The surface this nanobody covers is a helix, a loop and a neighbouring strand of an AsnC family transcriptional regulator from Rhodobacterales, a patch that mixes hydrophobic and charged side chains.

Target sequence, possibly a single domain: MQCVFIQLQCEIGKTYDVAEAIVFREFHSEIYSTSGNFDLLIKAYVPDGDDIGRFVDVNLSGIDGIVRSYTTLTFKAF

Starting nanobody: QVQLVESVGGLVQPGDSLRLSCAASGPGVSRYSMAWFRQVPGKEREFVSHINWNGKTDYADSVEGRFTISRDSAKRTVYLQMNTLAPEDTAAYYCAAFQLKVDGNPIGKADESWGQGTLVTVSS

All structures and all changes in binding described here come from computation, not experiment. Residues are numbered sequentially along each chain, not by an antibody scheme. Each round makes a substitution in the current lead, initially the starting nanobody, and is judged against that lead.

Q: What does D to E at position 58, in the binder's CDR2, do?

A: The modelled interface deteriorates sharply. D58 forms a salt bridge with the target's R25, but with glutamate the complex cannot be reliably placed. The charge is unchanged, so the extra methylene may spoil a pairing that depends on reach. The substitution is dropped.

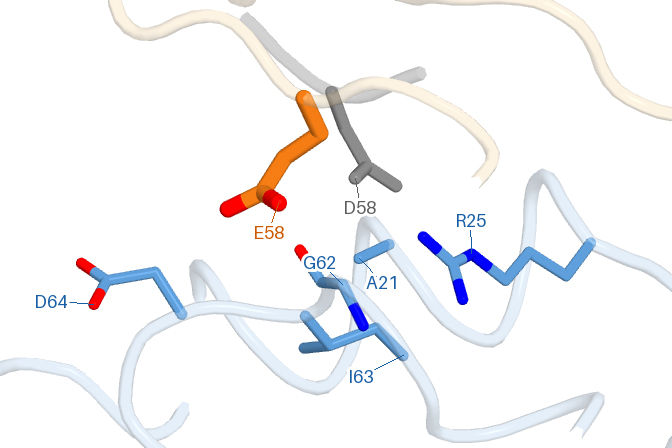
D to E at position 58 near the target's R25, with the old side chain gray, the new one orange and target residues blue. In every panel, a dashed line is a polar contact in that particular model; the text follows the consensus of the predictions, so the two can differ.

Q: How does N to E at position 52, also in CDR2, fare?

A: It is much worse for the modelled interface and is discarded. N52 only grazes the target's D17 and E20, and the variant has no dependable bound arrangement. A negative charge beside these acidic residues would plausibly be repelled.

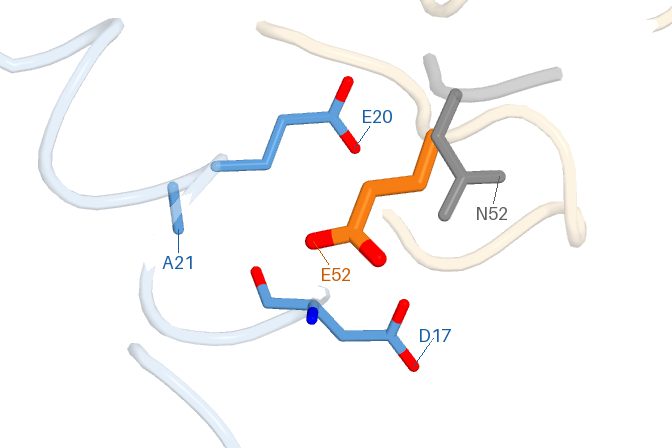
N to E at position 52, with the target's D17, E20 and A21.

Q: What about D to R at position 58?

A: A large deterioration of the modelled interface follows, and D58 stays. No trustworthy complex emerges. Arginine gives up the salt bridge and would probably face the like charge of the target's R25. Together with the glutamate result, this suggests that both charge and length matter here.

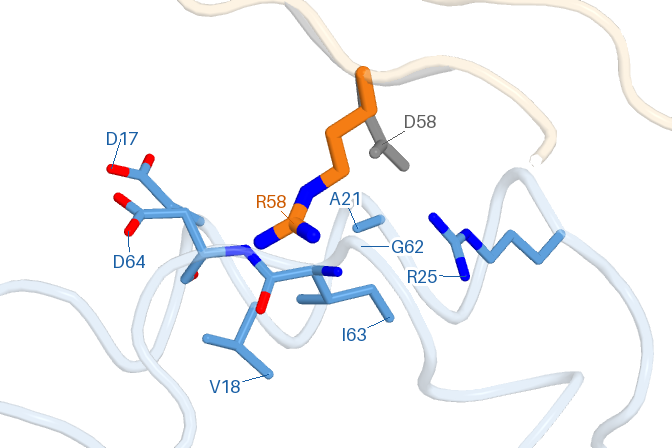
D to R at position 58, overlaid on the earlier design's pose, near the target's A21, R25 and D64.

Q: In CDR1, what follows from A to R at position 35?

A: The modelled interface deteriorates greatly, so the lead is unchanged. A35 rests its methyl group against the target's F24. The arginine variant cannot be positioned with confidence, probably because a long, charged side chain has nowhere to go beside that ring.

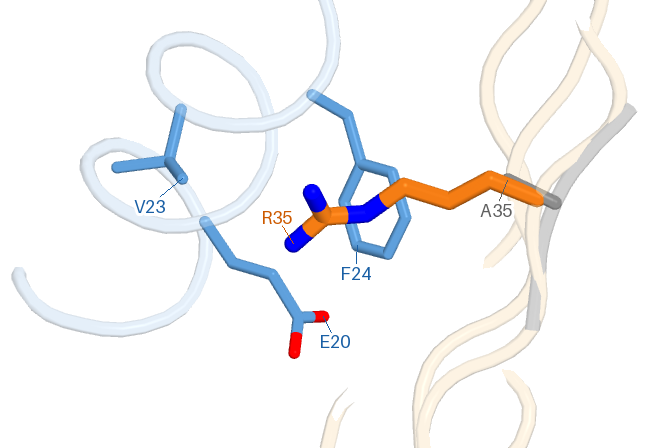
A to R at position 35, overlaid on the earlier design's pose, with the target's E20, V23 and F24.

Q: And A to N at position 35?

A: Here too the modelled interface suffers badly, and alanine is kept. The binding arrangement becomes uncertain. Asparagine is neutral and fairly small, but it is still larger than alanine, and its amide would likely lack hydrogen-bond partners against the target's F24.

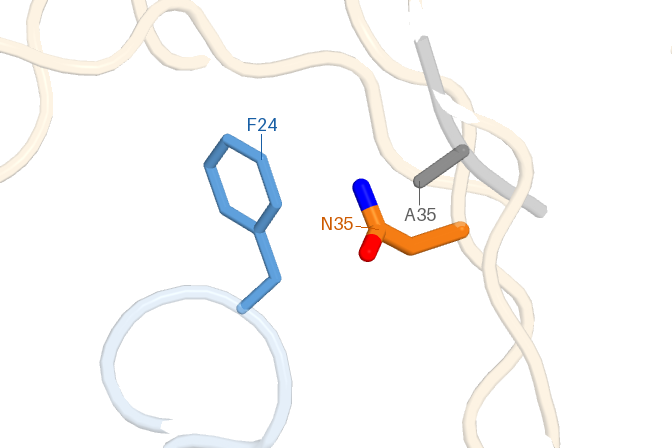
A to N at position 35, beside the target's F24.

Q: What is the effect of K to V at position 56, in CDR2?

A: The modelled interface holds about steady, and the lead keeps lysine. K56 forms salt bridges with the target's D17 and D64 while lying near the like-charged K14. Valine merely brushes D17. The bridges seem to be worth little overall, perhaps because water competes for them and repulsion from K14 offsets them.

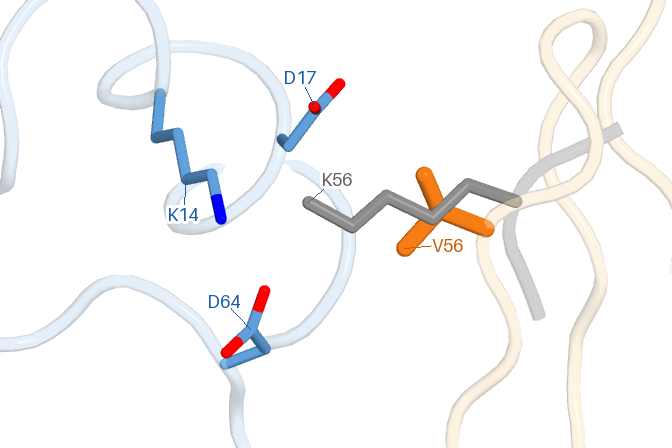
K to V at position 56, with the target's K14, D17 and D64.

Q: How does the complex respond to A to Y at position 35?

A: Its modelled interface deteriorates steeply, and tyrosine is set aside. An aromatic ring could in principle stack with the target's F24 where alanine only touches it, yet no credible pose results. Charged, polar and aromatic replacements all fare poorly, which points to lack of room as the shared cause.

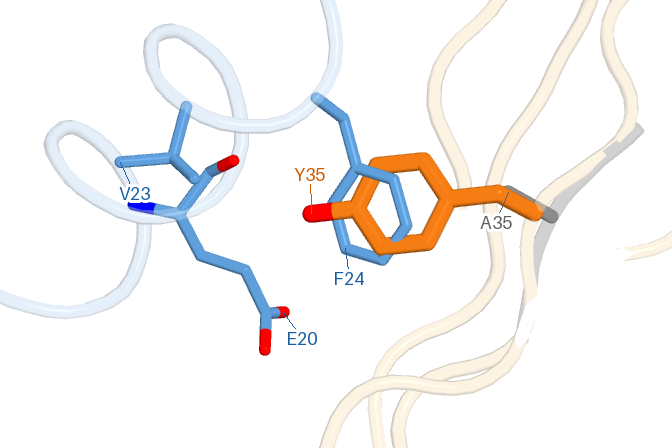
A to Y at position 35, overlaid on the earlier design's pose, with the target's E20, V23 and F24.

Q: In CDR3, what comes of P to K at position 106?

A: The modelled interface improves, and this variant becomes the current lead. P106 lies against the target's E30 and Y32, while lysine keeps the Y32 contact. The binder's N105 trades its own contact with Y32 for a backbone hydrogen bond to the target's S33. The binder's I107 also reaches the target's A19, and its V102 leaves the target's Y16. Removing proline's rigid ring may let the loop align better with the target's strand.

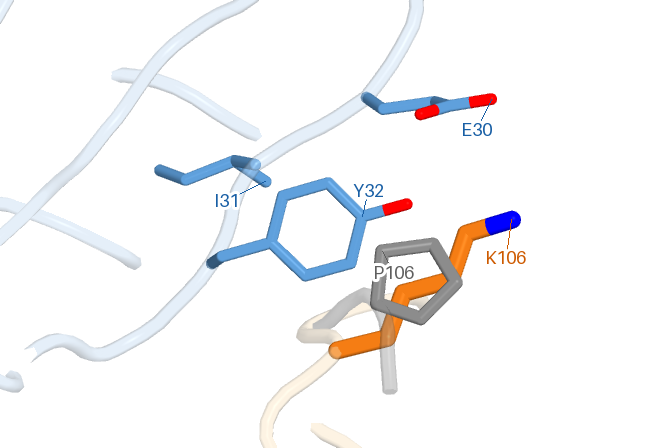
P to K at position 106, with the target's E30, I31 and Y32.

Q: Next door, what does N to G at position 105 do?

A: A large improvement in the modelled interface makes this the current lead, with K106 carried along. Glycine keeps asparagine's backbone hydrogen bond to the target's S33. Contact with the target's A19 passes from the binder's I107 to its L100, and the binder's K56 loses its salt bridge to the target's D17. These shifts do not clearly explain the gain, but glycine may adopt the required backbone shape with less strain.

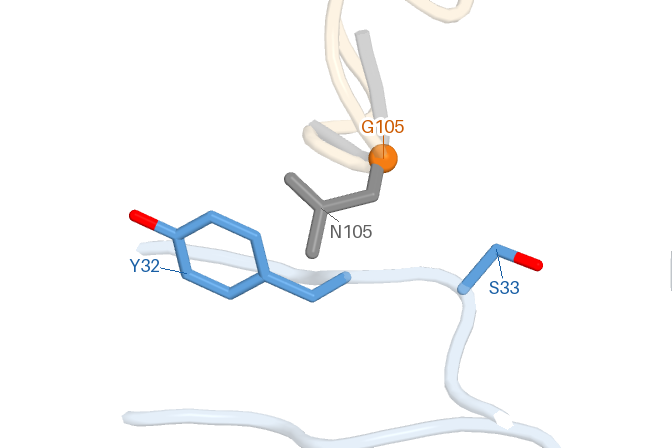
N to G at position 105, with the target's Y32 and S33.

Q: What happens with F to R at position 98, in CDR3?

A: The modelled interface deteriorates heavily, and F98 remains. Phenylalanine nestles against the target's V23 and F24. Arginine still touches F24, hydrogen-bonds to the V23 backbone and forms a salt bridge with the target's E26. However, the binder's K109 loses its bridge to E26, and its H50 loses a hydrogen bond to the target's E20. The new polar contacts, even with K56 bridging to the target's D17 again, apparently cannot make up for these losses and the missing hydrophobic ring.

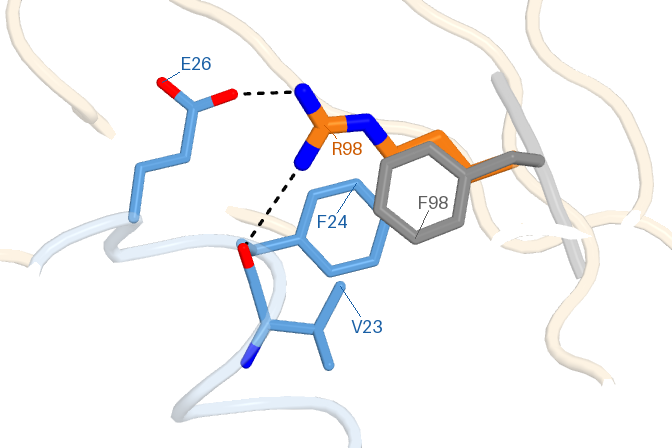
F to R at position 98, with the target's V23, F24 and E26.

Q: How does S to Y at position 33, in the binder's CDR1, turn out?

A: Far worse for the modelled interface, so it is not adopted. The serine hydrogen-bonds to the target's E20 and touches F24. Tyrosine contacts both but lacks the hydrogen bond. The binder's F37 also loses the target's F24, and its K56 loses the target's D64, suggesting that the bulky ring nudges the partners out of position.

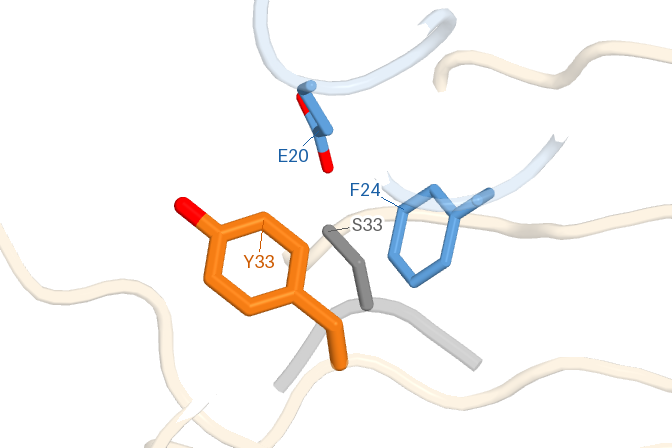
S to Y at binder position 33, with the target's E20 and F24.

Q: And S to M at binder position 33?

A: Again the modelled interface deteriorates markedly, leaving the lead as it is. Methionine leans on the target's E20 and F24 without serine's hydrogen bond. The binder's N52 gains a hydrogen bond to E20, but its H50 loses one, and its L100 slips off the target's A19. Even a flexible side chain seems too large here.

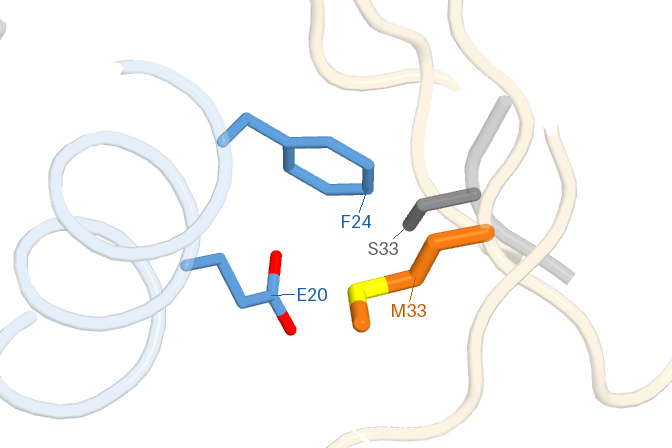
S to M at binder position 33, with the target's E20 and F24.

Q: What results from G to H at position 105?

A: The modelled interface takes a large step back, and glycine is retained. The backbone hydrogen bond to the target's S33 survives and no other contact changes, so the contacts offer no explanation. Since asparagine also does worse than glycine, a side chain here may hinder the loop's preferred shape.

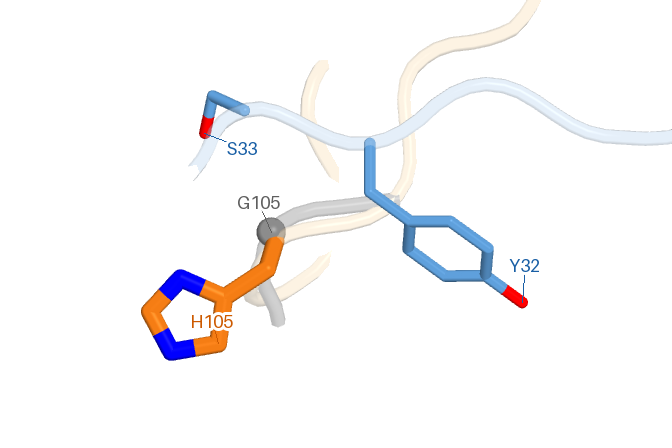
G to H at position 105, with the target's Y32 and S33.

Q: What about S to G at binder position 33?

A: With this substitution the modelled interface improves, and G33 joins K106 and G105 in the current lead. Glycine gives up serine's hydrogen bond to the target's E20 and hardly meets E20 or F24. That bond is evidently dispensable. Set beside tyrosine and methionine, the result suggests that leaving room for the target's helix matters more.

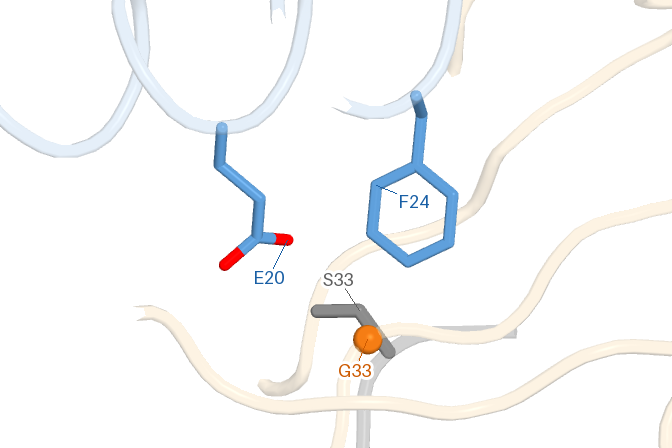
S to G at binder position 33, with the target's E20 and F24.

Q: Where does I to S at position 107, in CDR3, take the design?

A: To a severe deterioration of the modelled interface, so isoleucine stays. I107 pairs backbone to backbone with the target's I31 and lies along I31, Y32 and S33. Serine instead makes a hydrogen bond involving the backbone with the target's H28. The binder's G105 and K106 also lose their hold on the target's S33 and Y32, respectively. Isoleucine's branched, hydrophobic side chain probably anchors this whole stretch to the strand.

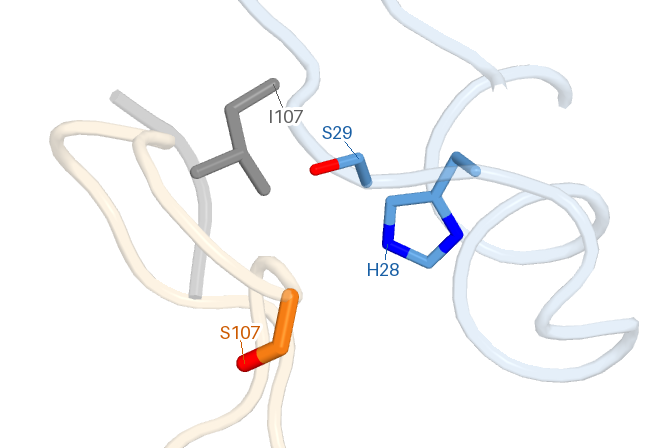
I to S at position 107, with the old binder overlaid on the new pose, near the target's H28 and S29.

Q: What does K to T at position 109, in CDR3, bring?

A: The modelled interface deteriorates substantially, and the substitution is rejected. K109 lays its hydrocarbon stem against the target's V23 and forms a salt bridge with E26. Short, uncharged threonine scarcely reaches V23 and loses the bridge, which likely accounts for the decline. The binder's K106 also loses a contact it has regained with the target's E30.

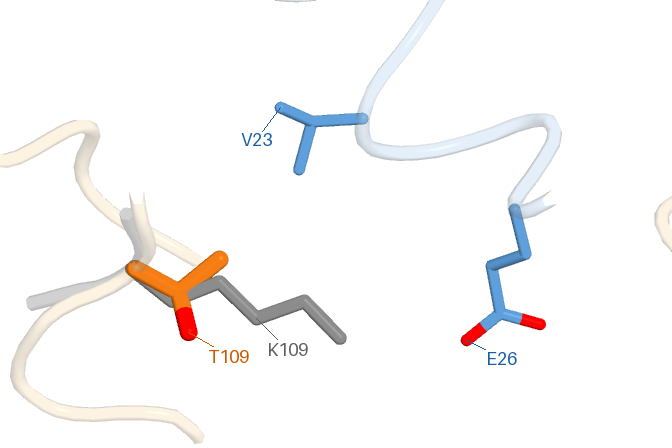
K to T at position 109, with the target's V23 and E26.

The best design overall carries S to G at position 33, N to G at position 105 and P to K at position 106. Its interface is confidently modelled, and it is predicted to bind far better than the starting nanobody.

Final sequence: QVQLVESVGGLVQPGDSLRLSCAASGPGVSRYGMAWFRQVPGKEREFVSHINWNGKTDYADSVEGRFTISRDSAKRTVYLQMNTLAPEDTAAYYCAAFQLKVDGGKIGKADESWGQGTLVTVSS

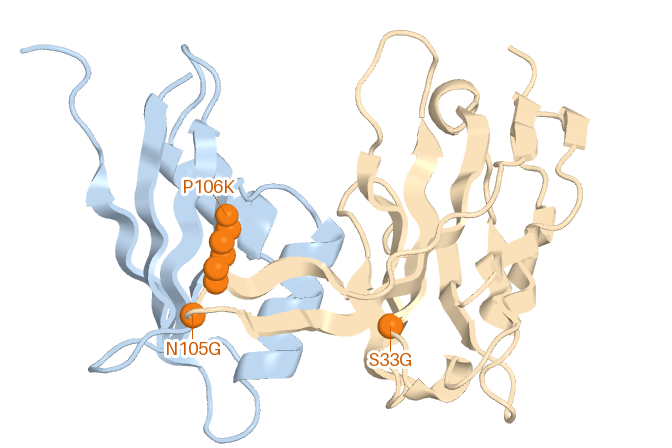
The whole final complex, with the target pale blue, the binder pale orange and side chains that differ from the start as orange spheres.

For this target, the predictions favor a close hydrophobic fit around its V23 and F24. The binder supplies this through A35 and F98, along with framework residues F37 and F47 and CDR3's L100, though those last three are never varied. Binder positions 33 and 35 do best when tiny, as glycine and alanine. Along the target's strand from I31 to S33, the predictions favor backbone pairing by CDR3, with glycine at 105, lysine over proline at 106 and hydrophobic isoleucine at 107.

Among charged contacts, they favor a short acidic D58 facing the target's R25 and a long basic K109 facing its E26, while the salt bridges of the binder's K56 appear optional. They argue against bulk at binder positions 33 and 35, side chains at 105, polar replacements for F98 or I107, and like charges next to the target's R25 or its acidic D17 and E20.